The target was a winged helix-turn-helix transcriptional regulator from Nocardia, with the sequence: MSEVDDKDPDDLVFKALGSATRRAMLDALKEAPRTTGGLCEFFPGLDRTTVLQHLRVLERAGLVTGRKVGRERHLSLAPMPIKRIYDRWIGEYARAAVELLDDLEAE

Its site combined a helical surface with an adjoining loop, and was engaged by a nanobody with the starting sequence: QVQLQESGGGLVMTGGSLRLSCAVSGRTFSIYYMAWFRQAPGKEREFVSGMNLNAGITYSADSVKDRFTISRDKTKNTVYLQMNSLKPEDTAVYYCAATERKVIRGWDKPSNYDYWGQGTQVTVSS

A model of the two together, with the target as the first chain:
């Protein structure tokens, strides 16, 4: 067994989102699918190896999918893990804040 | 409403150093990229160095990448350009620029930047 047990899928997503670089990559893929080379053009200050390392983290979290078409690898945003985080963790907190405001107004 | 104010320009001898500052005020949390451009007399405005503020990724034009460094002080909402080993061809008005766009392609394109400072003169003498 590796030194790392399988993680809760949510932990992988939170880890992936914990990097400002990876969030910027997700923004670029939200606009359009891109080849790996195309994605690198949005990050000229990063070498290709660094971009690929970030992509592996994003792919492990299920946030990016890749498909080989000819000599290129085409990357797409996979938004469902983010929706799951929103529904489970963020939406519930937003609802709690709305309920707090409603309680304060009733007083 | 973002306002940019450059400072730190001046006269310097060849081989010297200067540090330019760009103070950012207003809606600073909405700015994702900042860059330095320069314009010499009779030439078009050209890219010098840029930064993705959230990711900390920097990029500099080939002509300056070994001599100029862009950096940021998050606590002061200020971006800097450290210019070392200055040459007469670095003489120009230096402009700070910023954009609210979360994603840009071609960091070297002035059209990607929404806000501009008034510029600061850098003169490098022989």
């Amino acid at each position: 067994m590796s030194e790392v047990d399988d993680k809760d899928p949510d932990d992988l997503v939170f880890k992936a989102l914990g990097s400002a670089t990876r969030r910027a990559m997700l923004d670029a893929l939200k606009e359009a699918p891109r080849t790996t080379g195309g994605l690198c053009e949005f990050f000229p200050g990063l070498d290709r190896t660094t971009v690929l390392q970030h992509l592996r983290v994003l792919e492990r979290a299920g946030l990016v999918t890749g498909r080989k078409v000819g000599r290129e690898r085409h990357l797409s945003l996979a938004p469902m893990p983010i929706k799951r985080i929103y529904d489970r963790w963020i939406g519930e907190y937003a609802r709690a804040a709305v309920e707090l405001l409603d309680d304060l107004e009733a007083e | 409403q973002v306002q940019l104010q450059e400072s730190g320009g001046g006269l310097v001898m060849t081989g010297g150093s200067l540090r330019l500052s760009c103070a950012v005020s207003g809606r600073t949390f909405s700015i994702y990229y900042m860059a330095w451009f320069r314009q010499a007399p009779g030439k078009e405005r050209e890219f010098v160095s840029g930064m993705n503020l959230n990711a900390g990724i920097t990029y500099s034009a080939d002509s300056v990448k070994d001599r100029f460094t862009i950096s940021r002080d998050k606590t002061k909402n200020t971006v800097y350009l450290q210019m070392n080993s200055l040459k007469p061809e670095d003489t120009a008005v230096y402009y700070c620029a910023a954009t609210e766009r979360k994603v840009i392609r071609g960091w070297d394109k002035p059209s990607n930047y929404d806000y501009w400072g008034q510029g600061t003169q850098v003169t490098v003498s022989s």

Residues are numbered sequentially along each chain, not by an antibody scheme. The target's helices contributed Ala20, Thr21, Ala24, Asp27, Ala28, Glu31, Glu41 and Phe42, and its loop contributed Phe43, Pro44, Gly45 and Leu46. However plausible, all structures and binding effects described here were predicted rather than measured.

In the starting nanobody's CDR2, Ala55 rested on target Ala20 and Thr21, while Ile57 and Tyr59 covered the target loop. In CDR3, Val103 lay among target Asp27, Ala28, Glu31 and Phe42, Arg105 formed a salt bridge with target Glu41, and Trp107 leaned on target Pro44. Each mutant was made from, and compared with, the best design so far, termed the parent.

## Gly106Met

The Gly106Met edit was computed to be neutral. Neither glycine nor methionine at this CDR3 position kept a steady contact with the target, so the added side chain apparently had little to contribute in this setting. The parent was retained.

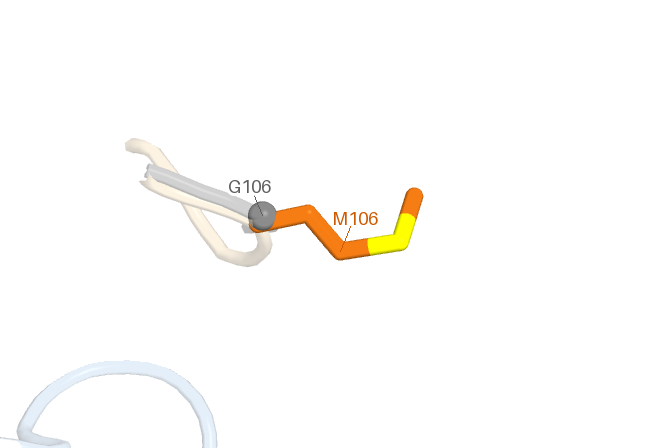
Gly106Met, with the old side chain in gray and the new in orange; target residues, blue in other close-ups, are too distant to be drawn. Throughout, dashed lines are the polar contacts of just the one model drawn; the text counts only contacts that most of the models share.

## Thr58Trp and Lys102Pro

Together, Thr58Trp and Lys102Pro were computed to be unfavorable, and both were dropped. Tryptophan in CDR2 only grazed target Gly45, as threonine had. Proline in CDR3 removed a positive charge near target Lys30 and made marginal contact with target Asp27. Any relief of repulsion may have been outweighed by proline's backbone constraint or tryptophan's unused bulk.

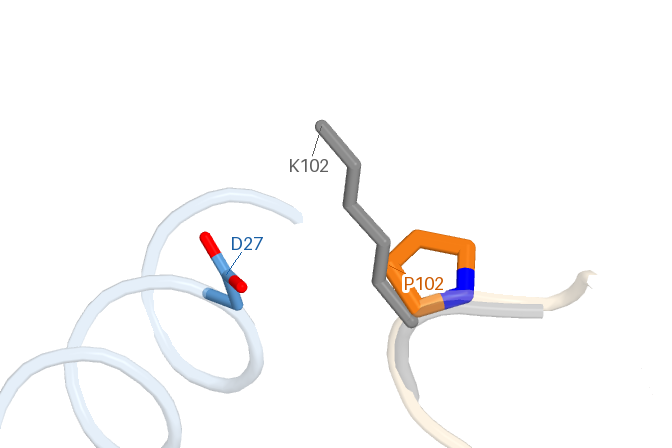
Lys102Pro beside target Asp27.

## Lys102Arg

For Lys102Arg, the computed effect was neutral. Lysine had sat near the like charge of target Lys30, whereas arginine formed a salt bridge with target Asp27. Such pairing can gain little when both charges must shed water, which may explain the result. The edit was not kept.

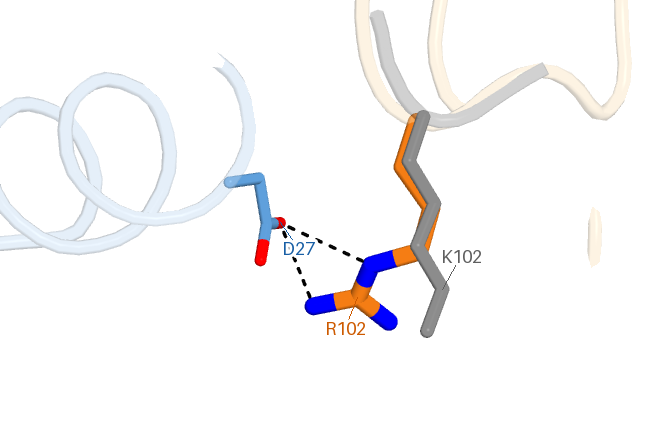
Lys102Arg with target Asp27.

## Asn52Met

The Asn52Met edit in CDR2 was computed to be favorable. Asparagine had scarcely reached target Ala24, but methionine settled against both Ala24 and Phe43. A flexible, nonpolar side chain probably suited this methyl group and aromatic ring better than a short polar amide. This mutant became the parent.

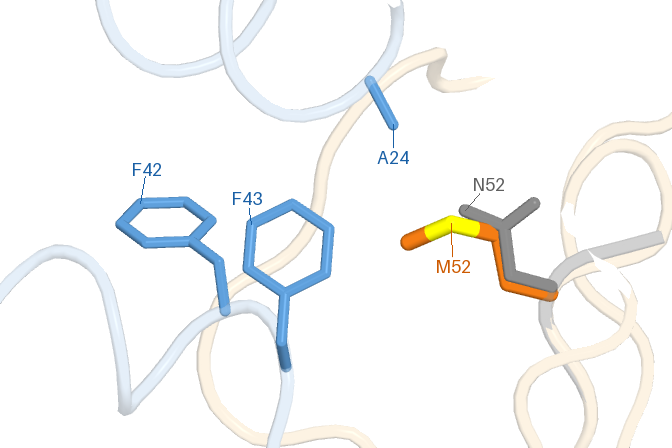
Asn52Met with target Ala24, Phe42 and Phe43.

## Ile57Phe and Val103Trp

The mutant combining Ile57Phe and Val103Trp was computed to be unfavorable. In CDR2, phenylalanine kept isoleucine's contacts with target Phe43 and Leu46 but lost those with Thr21 and Gly45. In CDR3, tryptophan still lay against target Asp27, Ala28 and Phe42, and exchanged packing on Glu31 for a hydrogen bond.

Elsewhere, binder Met52 lost target Ala24, binder Ala55 traded target Ala20 for Ala24, and binder Trp107 lost a hydrogen bond that the parent made to the backbone of target Phe42. The larger rings may have disturbed the overall fit, although neither could be blamed individually. Both edits were discarded.

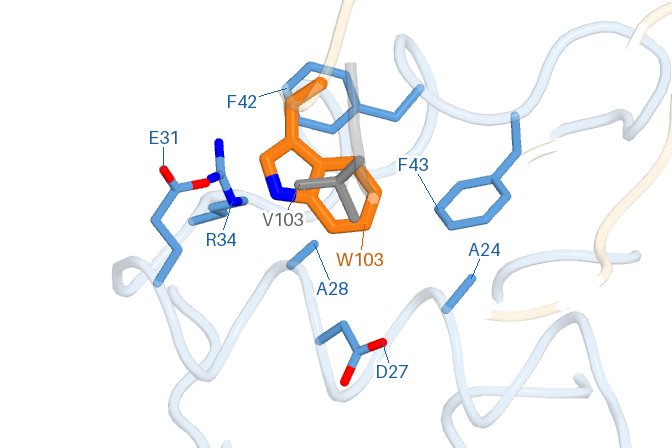
Val103Trp among target residues including Asp27, Ala28, Glu31 and Phe42.

## Ala55Pro and Tyr59Arg

A strongly unfavorable effect was computed for Ala55Pro with Tyr59Arg, both in CDR2. Proline preserved alanine's contacts with target Ala20 and Thr21. Arginine, however, only brushed target Pro44, where tyrosine had covered Pro44 and Gly45. Binder Ile57 also lost target Phe43, and binder Trp107 lost its hydrogen bond. Removal of the ring was a plausible cause, though proline could also have strained CDR2. The parent stood.

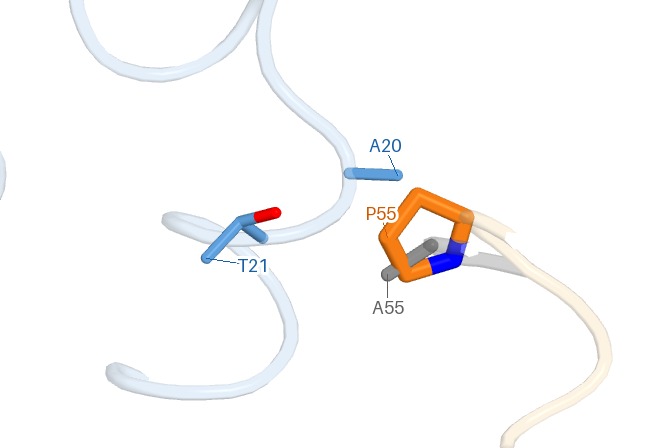
Ala55Pro against target Ala20 and Thr21.

## Thr58Ser and Tyr59Gly

Pairing Thr58Ser with Tyr59Gly was computed to be highly unfavorable, and neither edit was kept. Serine, like threonine, made only glancing contact with target Gly45. Glycine gave up tyrosine's packing on target Pro44 and Gly45, leaving a faint touch on the latter. A proline-glycine segment offers a surface against which an aromatic ring can lie, so the missing ring was the likelier cause.

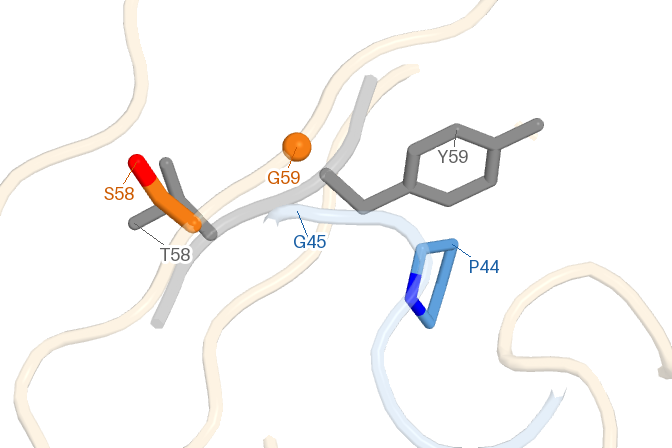
Tyr59Gly and Thr58Ser with target Pro44 and Gly45.

## Tyr59Leu and Ile104Lys

The edits Tyr59Leu and Ile104Lys were jointly computed to be strongly unfavorable and were set aside. In the parent, Tyr59 had covered target Pro44 and Gly45, while Ile104 in CDR3 had skimmed target Phe42. The mutant could not be placed reliably on the target, so its contacts offered no explanation. Either the loss of the ring or the new charge might have contributed.

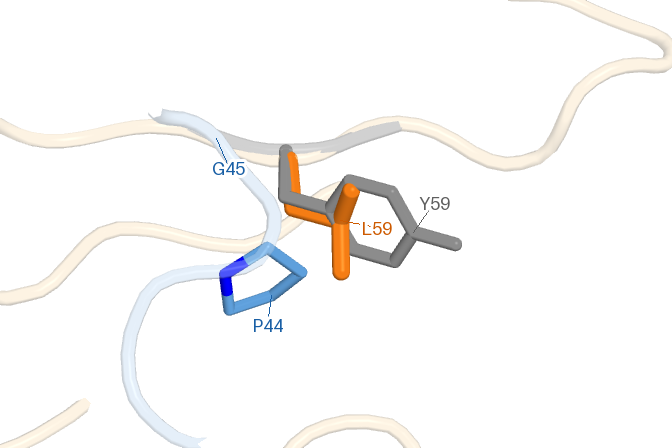
Tyr59Leu laid onto the parent's pose, with target Pro44 and Gly45.

## Ile104Asn and Arg105Thr

In CDR3, Ile104Asn with Arg105Thr was computed to be unfavorable by a wide margin. Isoleucine had only grazed target Phe42, but arginine had rested on that ring and paired with target Glu41, despite the nearby positive charge of target Arg34. No dependable binding arrangement was predicted for the mutant. Short, uncharged threonine presumably could not replace arginine, although the asparagine may also have mattered. The parent was unchanged.

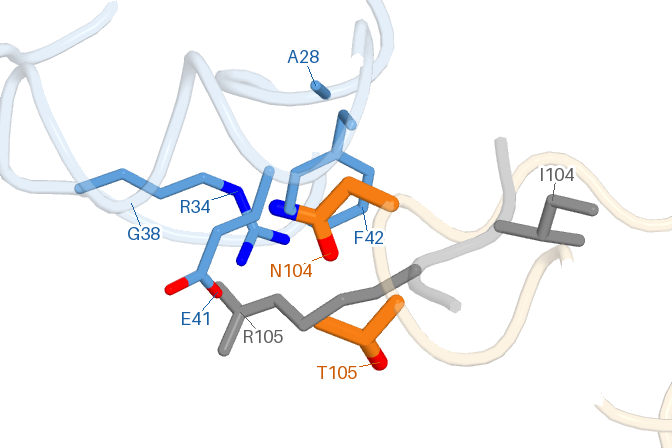
Arg105Thr and Ile104Asn laid onto the parent's pose, with target residues including Arg34, Glu41 and Phe42.

## Asn54Ala and Gly106Met

The combination of Asn54Ala and Gly106Met was computed to be favorable. Alanine in CDR2 touched target Ala20 as lightly as asparagine had. In CDR3, glycine had scarcely met target Glu41, whereas methionine lay against it and shared a backbone-to-backbone hydrogen bond with it. Binder Arg105 was also no longer close to target Arg34.

Methionine may have helped seat CDR3 by covering the nonpolar stem of the glutamate. Yet Gly106Met alone had been neutral in the starting design, so the gain could have depended on Asn54Ala or on the presence of binder Met52. Both edits joined Asn52Met in the new parent.

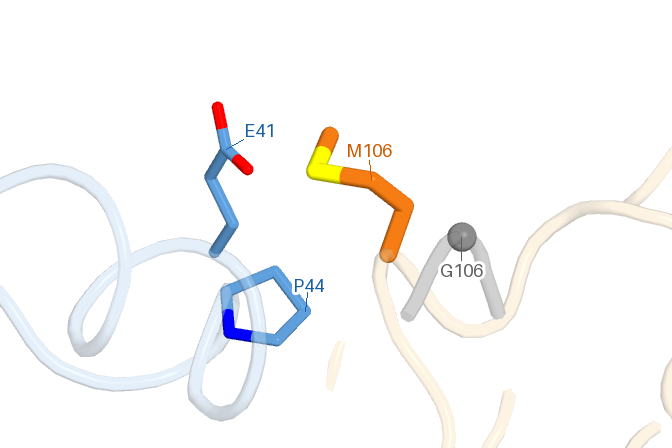
Gly106Met with target Glu41 and Pro44.

## Lys102Arg revisited

In this parent, Lys102Arg was again computed to be neutral and was not adopted. Both lysine and arginine made only slight contact with target Asp27, and the earlier salt bridge did not appear. The choice between these two basic side chains seemed to matter little.

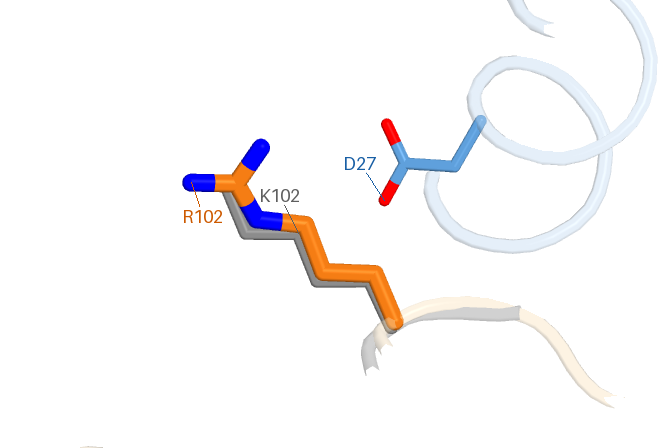
Lys102Arg near target Asp27.

## Ala55Glu

On its own, Ala55Glu was computed to be strongly unfavorable. Glutamate kept alanine's contact with target Ala20 but brought a negative charge close to target Asp27. Binder Ile57 lost target Gly45, and binder Met106 lost both its packing and its hydrogen bond with target Glu41. Repulsion and added bulk in CDR2 probably unsettled the interface as far away as CDR3. Alanine was retained.

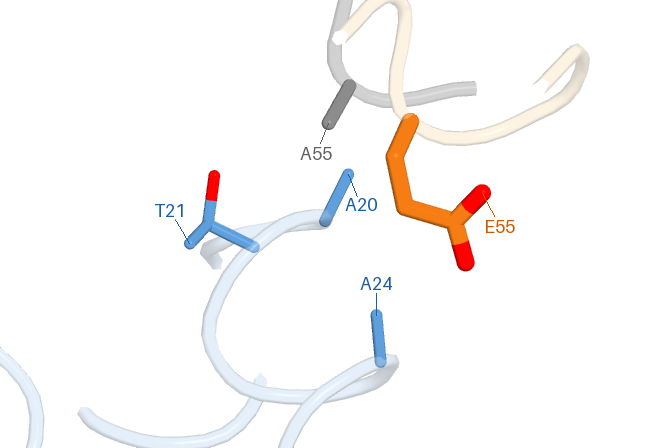
Ala55Glu with target Ala20, Thr21 and Ala24.

## Lys102His and Trp107Val

For Lys102His with Trp107Val, the computed outcome was highly unfavorable. Histidine, like lysine, merely brushed target Asp27. Valine made no lasting target contact, whereas tryptophan had lain on target Pro44 and hydrogen-bonded to the backbone of target Phe42. Binder Tyr59 also lost target Gly45, and target Glu41 lost its packing with binder Arg105 and its hydrogen bond with binder Met106.

Valine has neither the broad face nor the NH donor of an indole ring, which made it the more probable cause, though it was not tested alone. Neither edit was carried forward.

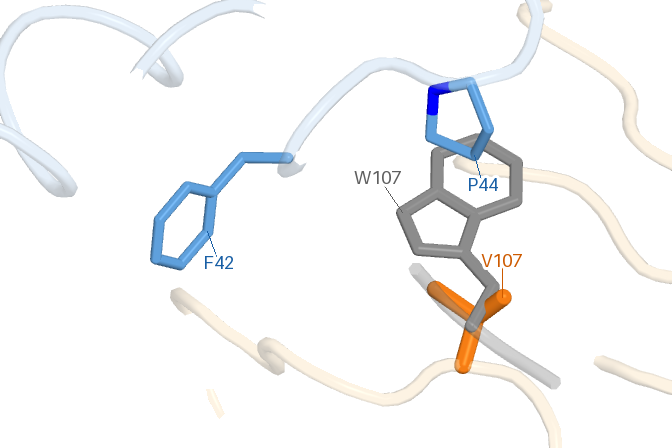
Trp107Val with target Phe42 and Pro44.

## Met52Tyr

The Met52Tyr edit was computed to be unfavorable. Tyrosine maintained methionine's contact with target Ala24 but lost that with target Phe43. A rigid ring was perhaps unable to follow the path by which methionine reached both, and the parent was kept.

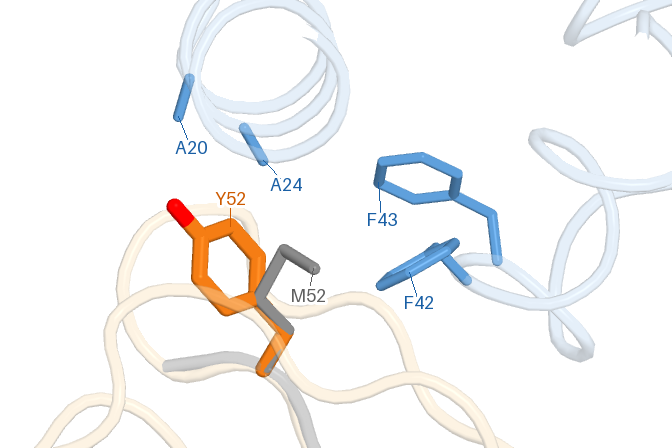
Met52Tyr with target Ala20, Ala24, Phe42 and Phe43.

## Ile104Leu

An unfavorable effect was computed for Ile104Leu. Both isomers only skimmed target Phe42, but with leucine, binder Met106 lost its packing and hydrogen bond with target Glu41, and binder Trp107 lost its hydrogen bond to target Phe42. Isoleucine, which branches nearer the backbone, may have shaped CDR3 so that its neighbors could engage. It remained in place.

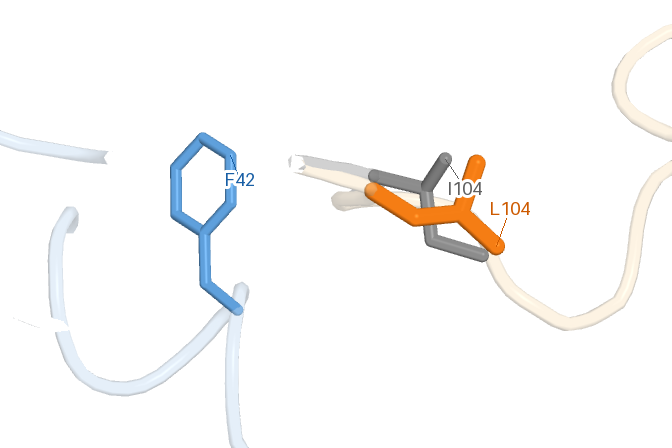
Ile104Leu beside target Phe42.

## Met52Phe

The Met52Phe mutant was computed to be unfavorable and was discarded. Phenylalanine lay against target Ala20 and Ala24 rather than Ala24 and Phe43, and binder Ala55 lost its contact with target Ala20. Since both aromatic replacements forfeited target Phe43, ring shape seemed a better explanation than tyrosine's hydroxyl.

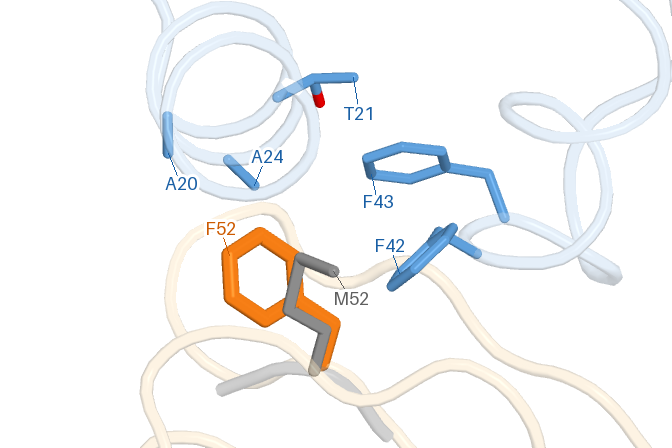
Met52Phe with target Ala20, Thr21, Ala24, Phe42 and Phe43.

## The resulting design

The best design overall carried Asn52Met, Asn54Ala and Gly106Met, giving the sequence: QVQLQESGGGLVMTGGSLRLSCAVSGRTFSIYYMAWFRQAPGKEREFVSGMMLAAGITYSADSVKDRFTISRDKTKNTVYLQMNSLKPEDTAVYYCAATERKVIRMWDKPSNYDYWGQGTQVTVSS

It was computed to be far more favorable than the starting nanobody, and its interface was predicted with confidence.

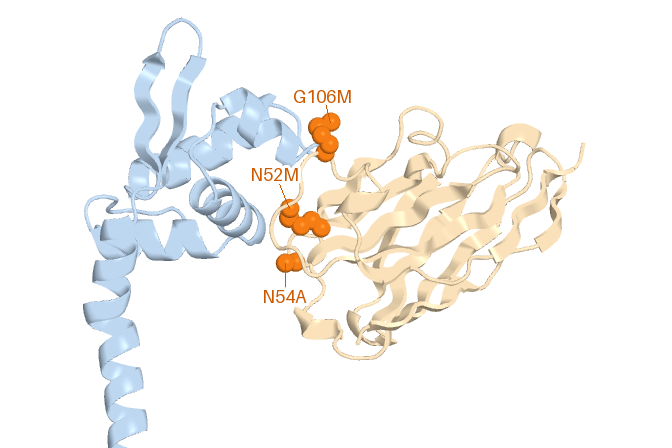
The whole final complex, with the target in pale blue, the binder in pale orange and the side chains changed from the start as orange spheres.

In CDR2, the predictions favored close, largely nonpolar packing. Flexible methionine at binder position 52 bridged target Ala24 and Phe43, small uncharged Ala55 met target Ala20, Ile57 fitted against target Thr21, Gly45 and Leu46, and aromatic Tyr59 covered target Pro44 and Gly45.

In CDR3, they favored compact Val103 against the target's helical surface, Arg105 to pair with target Glu41 and rest on target Phe42, and Trp107 to cover target Pro44 while hydrogen-bonding to the target backbone. Binder Ile104 appeared to support this arrangement indirectly. Binder Met106 added contacts with target Glu41, although a gain was seen only alongside binder Ala54 and Met52.

The predictions argued against aromatic rings at binder position 52, glutamate at 55 and leucine at 104, and found no benefit in arginine at 102. Enlarging binder Ile57 and Val103, or replacing binder Tyr59, Arg105 or Trp107, also appeared best avoided, although that evidence came only from paired edits.